# Side-chain choices in a minibinder for a Serratia CdiI protein

The target is a CdiI immunity protein domain-containing protein from Serratia, and the sequence used here may be a single domain of it. The binding site spans helices and loops, with a hydrophobic patch bordered by polar and mostly acidic residues.

Target sequence: MKTSELDNLIVVYFGQDYDLINEDGDIAALIAEYIRLATHQQRQALADEIDALLAQDNVESLFNQRFGFTFSPELWGTTVPAFLQQARSAAVKAL

Starting design, a 90-residue minibinder: SLSFAEQMELVLEAVKDGDFERAVEIVRDMLDEGFSIREIIKELLIAKRTLRVNADKDNEAVKRRYSYMNELIDALKEKLEEEEKKKKRR

In silico complex, binder last:
């Protein structure tokens, strides 16, 4: 499953020092920082990758296996599916 | 005068071109104009990590760009820490 644009969202914006990227440091604010700099192609690719991942019955396991060291949505008060739906919605709205 | 975004583009272009002295000069001029240390660090951090995620890490030019951005970020973090310490002493 291709996740290269999810890497650009999560590794770049939700890693260590995320508060230097946005002082509010919440999920919506960090997604907005990604969207601000993303091209139309990147926003579309993110949405496509999220759709493919959400179609998997084991989406939480797949997400946590790849990104859990960097970012755990549950530690931020949300879930993997809810986070993915939030990021997808923001990307599609910005198309 | 150039916007913050336009000046940051010039910084990142100088880094890409291997012209670290020019990158430092532009950043210093930005600070003299009153642009935020924190905002400059933010843009460098985003650019650095984007390079790490997307570029060939074995490419020597990529390694140099990564190193230059780290040097800028480290210097600016030290400056930010000193400014914050001055505020606490008051």
């Amino acid at each position: 499953m291709k996740t290269s644009e999810l890497d650009n969202l999560i590794v770049v914006y939700f890693g260590q020092d995320y508060d230097l990227i946005n002082e509010d440091g919440d999920i919506a604010a960090l997604i907005a920082e990604y969207i601000r700099l993303a091209t139309h192609q990147q926003r579309q690719a993110l949405a496509d990758e999220i759709d493919a991942l959400l179609a998997q019955d084991n989406v939480e396991s797949l997400f946590n296996q790849r990104f859990g060291f960097t970012f755990s949505p549950e530690l931020w008060g949300t879930t993997v599916p809810a986070f993915l739906q939030q990021a997808r919605s923001a990307a599609v709205k910005a198309l | 005068s150039l916007s913050f975004a336009e000046q940051m583009e010039l910084v990142l272009e100088a880094v890409k071109d291997g012209d670290f002295e020019r990158a430092v000069e532009i950043v210093r001029d930005m600070l003299d104009e009153g642009f935020s240390i924190r905002e400059i660090i933010k843009e460098l951090l985003i650019a650095k990590r984007t390079l790490r995620v997307n570029a060939d890490k074995d490419n020597e030019a990529v390694k140099r760009r990564y190193s230059y951005m780290n040097e800028l970020i480290d210097a600016l973090k030290e400056k930010l820490e000193e400014e914050e310490k001055k505020k606490k002493r008051r």

All structures here are computed, so every effect on binding is a prediction rather than a measurement.

The target's hydrophobic patch consists of Val11, Val12, Tyr13, Leu20, Ile21 and Leu37. Asp7, Asn8, Glu33 and Arg36 add polar groups from its helices, and Thr3, Asp17 and Glu23 from its loops. The binder meets this surface mainly with helix 3. Each variant is made from, and compared with, the current lead, meaning the best design so far.

## 1. Arg49 to Ile

When introduced into this binder, Arg49 to Ile is predicted to impair binding to the target. In the starting design, this helix 3 arginine lies against target Val12 and hydrogen-bonds to the backbone of target Val12 and Gln16. The variant cannot be placed on the target with confidence, so its contacts are unknown. An isoleucine side chain cannot donate hydrogen bonds, which is a plausible reason for the decline. Arg49 stays.

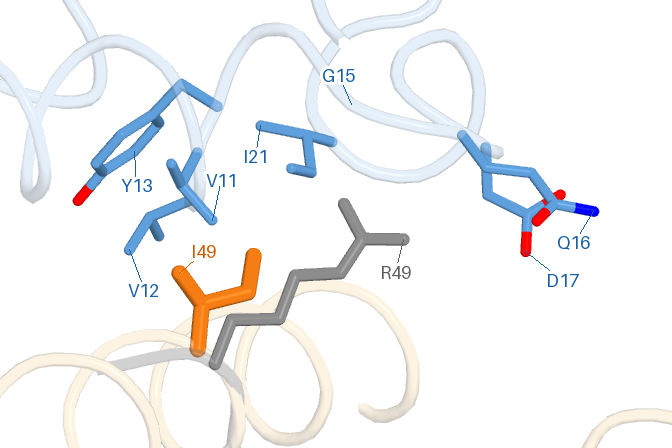
Arg49 to Ile laid onto the earlier design's pose, with the old side chain in gray, the new one in orange and target residues, including Val12 and Gln16, in blue. The close-ups each come from a single predicted structure, whose polar contacts are dashed; the text counts only contacts that most of the models share.

## 2. Ile46 to Leu

Applied to this binder, Ile46 to Leu is predicted to be detrimental to binding. Ile46, on helix 3, nestles against target Tyr13, Ile21 and Leu37, and no reliable binding mode emerges with leucine in its place. The two side chains have the same size and similar hydrophobicity but branch at different carbons, which suggests that this patch is sensitive to shape. The mutation is dropped.

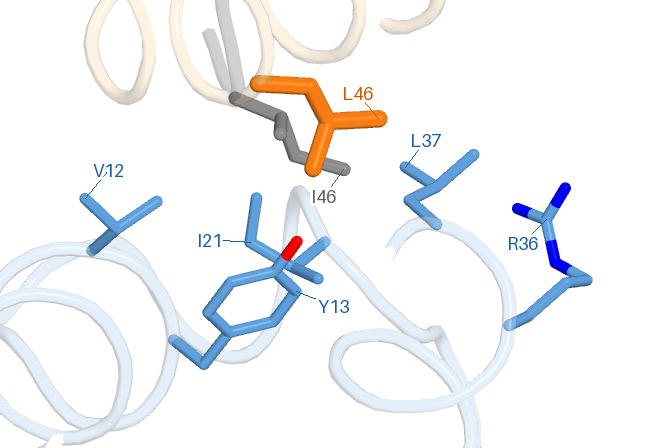
Ile46 to Leu beside target Tyr13, Ile21 and Leu37.

## 3. Ala55 to Gly

Ala55 to Gly leaves predicted binding essentially unchanged. The position lies in the loop after helix 3, and neither residue keeps contact with the target. Nearby, the backbone of binder Val53 gains a hydrogen bond to target Thr3, perhaps because glycine loosens the loop, but no clear advantage follows. The starting design remains the current lead.

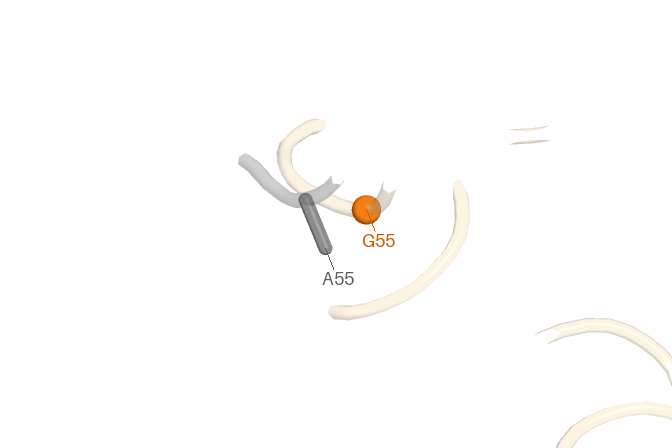
Ala55 to Gly, with no target residue close enough to draw.

## 4. Met8 to Ile

When introduced into this binder, Met8 to Ile improves predicted binding. Position 8 is on helix 1 and has no lasting contact with the target before or after, so the contacts do not explain the gain. An effect on how the binder's own helices pack is possible. This variant becomes the current lead.

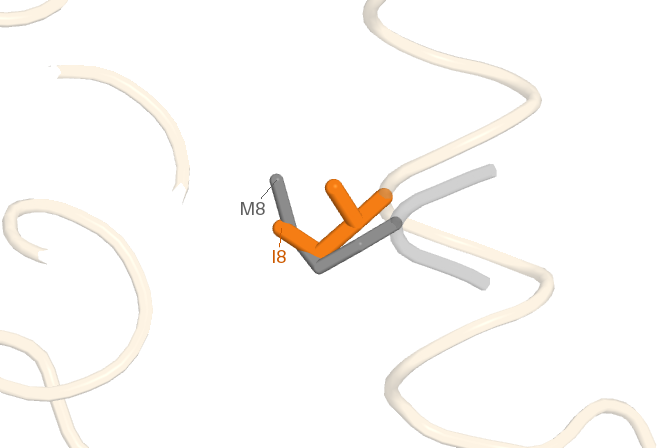
Met8 to Ile, with no target residue near enough to appear.

## 5. Val11 to Thr

Applied to the current lead, Val11 to Thr is predicted to be neutral for binding. The binder's Val11 sits on helix 1 and does not engage the target. Threonine, which has a similar shape with a hydroxyl in place of a methyl group, does not engage it either. Valine is kept.

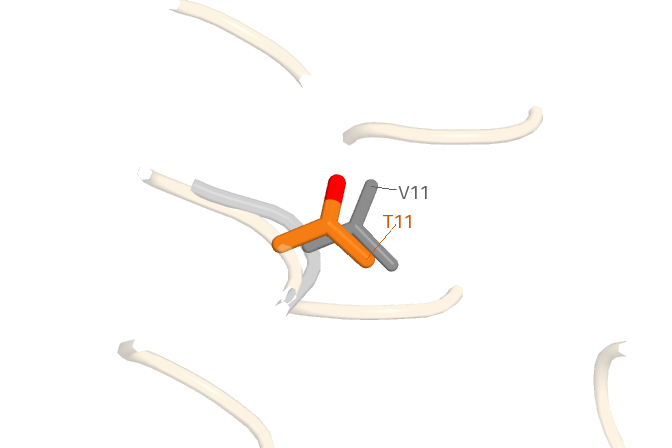
Binder Val11 to Thr, with no target residue in range.

## 6. Ile41 to Leu and Glu43 to Asp

Together, Ile41 to Leu and Glu43 to Asp greatly weaken predicted binding. Both positions are on helix 3. In the current lead, Ile41 rests against target Leu20, and Glu43 forms a salt bridge with target Arg36. The variant's placement is too uncertain to assign contacts.

Both mutations look conservative, yet leucine changes the branching and aspartate shortens the reach of the charge by one carbon. Either could spoil the fit, and their effects cannot be separated here. Neither is carried forward.

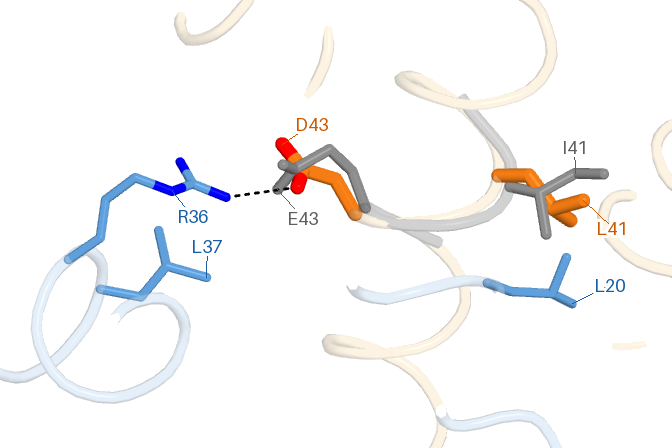
Ile41 to Leu and Glu43 to Asp near target Leu20, Arg36 and Leu37.

## 7. Glu33 to Arg and Leu45 to Tyr

When introduced together into this binder, Glu33 to Arg and Leu45 to Tyr are predicted to improve binding greatly. Binder position 33, on helix 2, makes no persistent target contact with either side chain. On helix 3, Leu45 touches target Leu20 and Ile21, and tyrosine keeps those contacts while extending to target Asp17. Its broad ring and polar tip plausibly suit a spot where hydrophobic surface meets an acidic loop.

The neighbors adjust too. Binder Arg49 now hydrogen-bonds to the target backbone at Val11 instead of Val12 and Gln16. Binder Val53 gains contact with target Val12, and binder Lys42 stops packing against target Glu33. The contacts point toward the tyrosine, although this variant alone cannot divide the credit. Both mutations join Ile8 in the current lead.

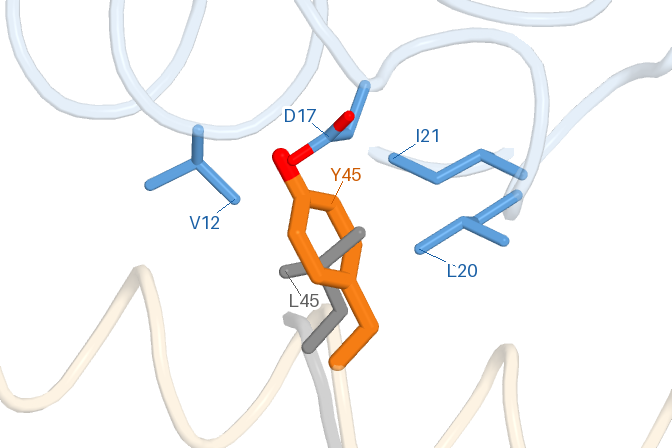
Leu45 to Tyr with target Val12, Asp17, Leu20 and Ile21.

## 8. Arg52 to Gly and Arg65 to Gln

Applied as a pair, Arg52 to Gly and Arg65 to Gln are predicted to be neutral for binding. Binder positions 52, on helix 3, and 65, on helix 4, have no regular partner on the target in either design. Although the site is acidic, these positive charges appear dispensable. The current lead is retained.

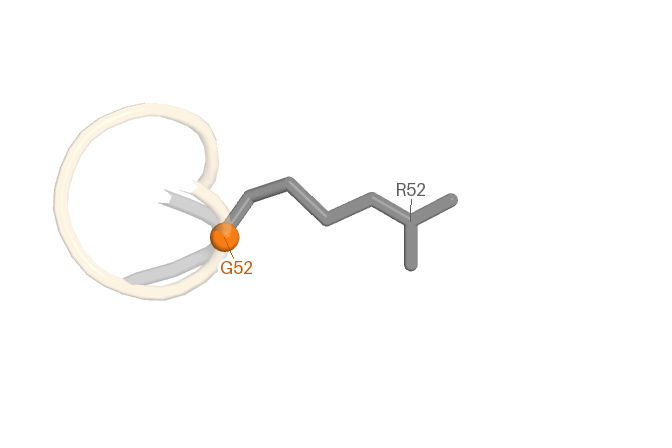
Arg52 to Gly, with no target residue close enough to show.

## 9. Glu43 to Asn and Val53 to Tyr

Glu43 to Asn combined with Val53 to Tyr sharply weakens modelled binding. Asparagine removes the binder's negative charge near target Glu33, but it also reduces the salt bridge with target Arg36 to a hydrogen bond.

Near the end of helix 3, binder Val53 fits against target Asp7, Asn8, Val11 and Val12. Tyrosine keeps much of that packing and adds a hydrogen bond to target Asp7, but loses the Val12 contact and the backbone hydrogen bond to target Thr3. The ring may be too bulky, the lost charge pairing may be costly, or both. The variant is set aside.

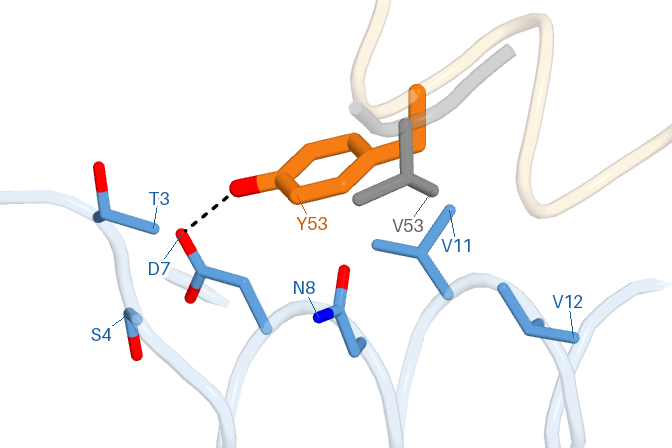
Val53 to Tyr among target Thr3, Asp7, Asn8, Val11 and Val12.

## 10. Arg38 to Asn and Val53 to Lys

When introduced into this binder, Arg38 to Asn and Val53 to Lys are expected to impair binding severely. Arg38, on helix 3, lies along target Glu23 and forms a salt bridge with it, while Val53 occupies its partly hydrophobic niche. The variant yields no dependable model of the complex. Asparagine cannot supply the salt bridge, and lysine would bring a long, charged side chain near the target's valines, so either could contribute. Neither is kept.

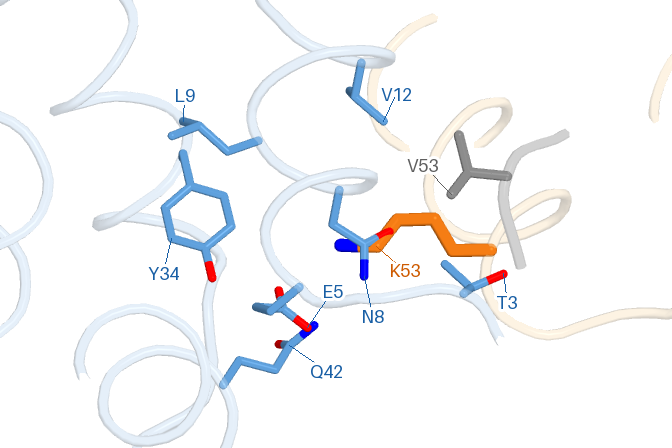
Val53 to Lys laid onto the earlier design's pose, near target Thr3, Glu5, Asn8, Leu9 and Val12.

## 11. Tyr68 to Asn

Applied to this binder, Tyr68 to Asn is predicted to be neutral for binding. The mutation replaces an aromatic ring on helix 4 with a small amide. Neither holds a contact with the target, which probably explains why so large a chemical change matters so little. Tyr68 stays.

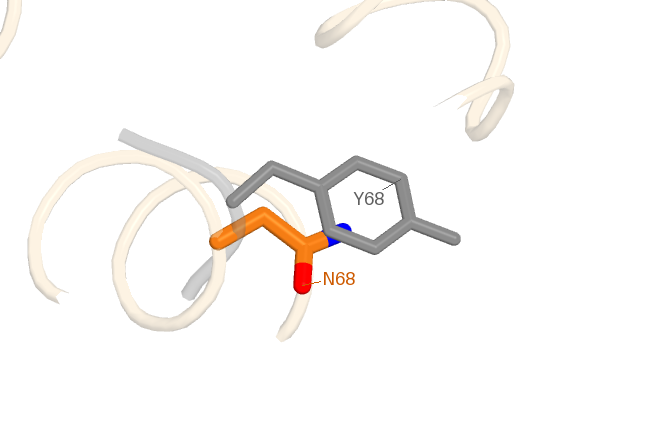
Tyr68 to Asn, with no target residue nearby to draw.

## 12. Glu71 to Ser

Glu71 to Ser leaves computed binding about the same. Removing a negative charge might seem useful against an acidic target, but this helix 4 position stays out of the interface with either residue. The mutation is not adopted.

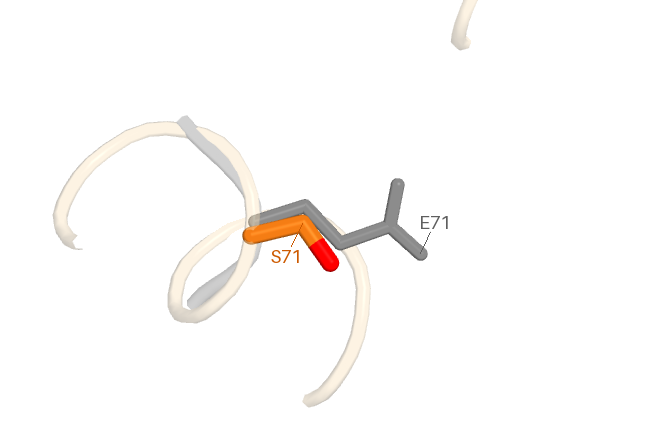
Glu71 to Ser, with no target residue within drawing distance.

## 13. Val24 to Leu

When introduced into this binder, Val24 to Leu has no appreciable effect on predicted binding. Neither side chain at this helix 2 position engages the target. Elsewhere, binder Arg38 loses its packing against target Glu23 but keeps the salt bridge, suggesting that this packing is not essential. The current lead stands.

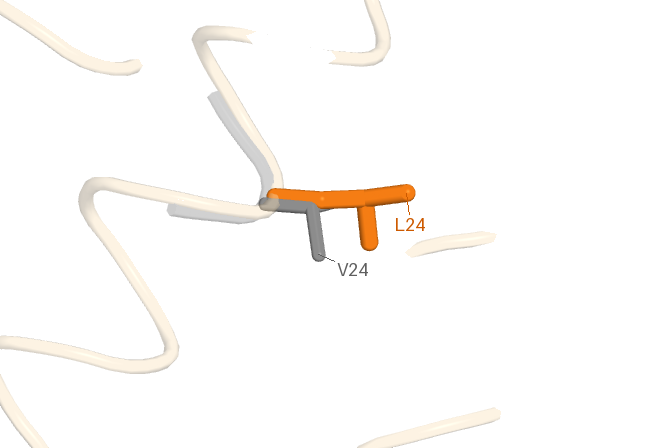
Val24 to Leu, with no target residue close enough to include.

## 14. Tyr45 to Leu

Applied to the current lead, Tyr45 to Leu is predicted to be strongly detrimental to binding. The restored leucine still touches target Leu20 and Ile21 but no longer reaches Asp17. Binder Arg49 switches from the backbone of target Val11 back to that of Val12 and Gln16, and binder Arg38 gains a hydrogen bond to the backbone of target Asp19.

Because binder Arg33 is still present, this reversal isolates position 45 and supports tyrosine as the main source of the gain in variant 7. It also shows that added hydrogen bonds need not mean better predicted binding. Tyr45 is retained.

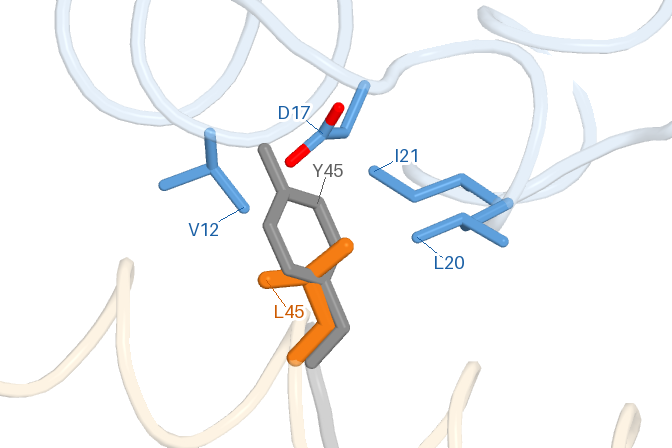
Tyr45 to Leu with target Val12, Asp17, Leu20 and Ile21.

## 15. Arg49 to Tyr and Val53 to Glu

Arg49 to Tyr together with Val53 to Glu weakens predicted binding by a wide margin. Tyr49 still leans on target Val12 but lacks arginine's hydrogen bond to the backbone of target Val11. Glu53 keeps none of valine's contacts, plausibly because a carboxylate is poorly suited to hydrophobic surface beside target Asp7.

Binder Asn54 also loses its hydrogen bond to target Asn8, and binder Glu84 comes near the like charge of target Glu23. Renewed packing of binder Lys42 against target Glu33 does not compensate. The loss cannot be assigned to either mutation alone, and both are dropped.

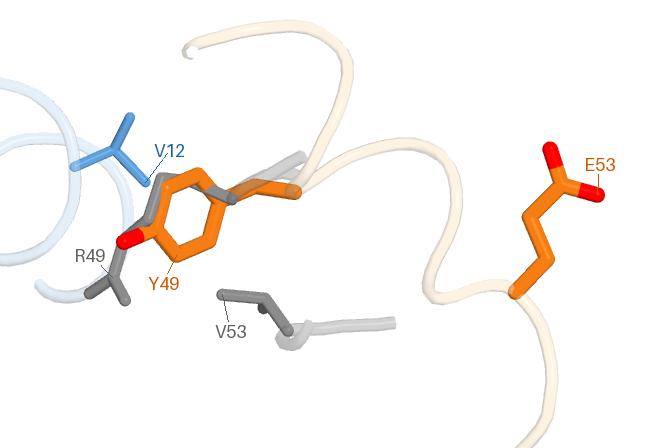
Arg49 to Tyr and Val53 to Glu near target Val12, with the old binder laid onto the new pose.

## 16. Arg38 to Tyr and Tyr45 to Phe

When introduced into this binder, Arg38 to Tyr and Tyr45 to Phe are predicted to impair binding greatly. Tyr38 gives up the salt bridge with target Glu23, instead touching target Leu20 and hydrogen-bonding to the backbone of Leu20 and Ile21. Phe45 contacts the same target residues as tyrosine did. Binder Arg49 gains a hydrogen bond to the backbone of target Gln16, while binder Ile41 loses contact with target Leu20 and binder Val53 loses its backbone bond to target Thr3.

The missing salt bridge is a plausible cause, but a role for the Tyr45 hydroxyl cannot be excluded. Neither mutation is kept.

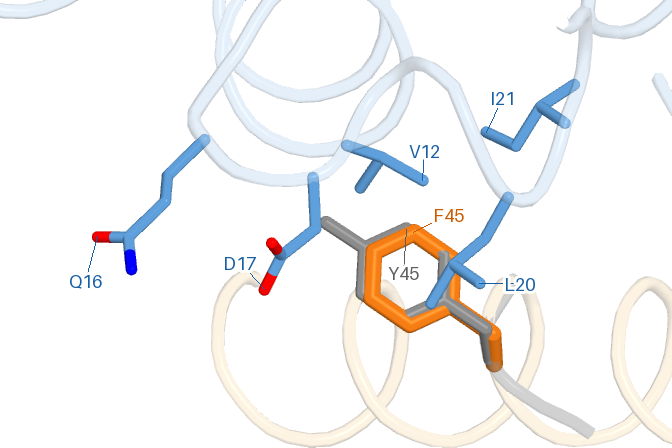
Tyr45 to Phe beside target Gln16, Asp17, Leu20 and Ile21.

## The final design and what the target favors

The best design overall is variant 7, which carries Met8 to Ile, Glu33 to Arg and Leu45 to Tyr. Its interface is modelled with confidence, and it is predicted to bind far better than the starting design.

Final sequence: SLSFAEQIELVLEAVKDGDFERAVEIVRDMLDRGFSIREIIKELYIAKRTLRVNADKDNEAVKRRYSYMNELIDALKEKLEEEEKKKKRR

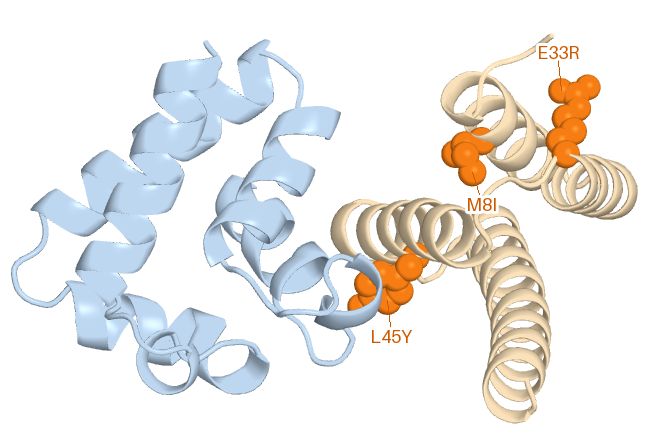
The whole final complex, with the target in pale blue, the binder in pale orange and the side chains that differ from the start as orange spheres.

The predictions favor a helix that covers the target's hydrophobic patch with closely fitted side chains. The clearest preferences are for tyrosine over leucine at binder position 45, spanning target Asp17, Leu20 and Ile21, and for isoleucine over leucine at 46, against target Tyr13, Ile21 and Leu37. At binder position 49 they favor arginine, which can both pack and hydrogen-bond to the target backbone.

They also favor keeping the binder's compact Val53, its Ile41 against target Leu20, and the charges of Arg38 and Glu43 opposite target Glu23 and Arg36, although that evidence comes from paired mutations. Binder Lys42 pairs with target Glu33, Asn54 hydrogen-bonds to target Asn8, and Lys77 touches target Leu20, but these positions are untested.

Away from the interface, most mutations are predicted to be neutral, with Ile8 a favorable exception. Within it, the predictions argue against bulky or charged residues at position 53, against giving up salt bridges, and against assuming that a conservative swap will preserve the fit.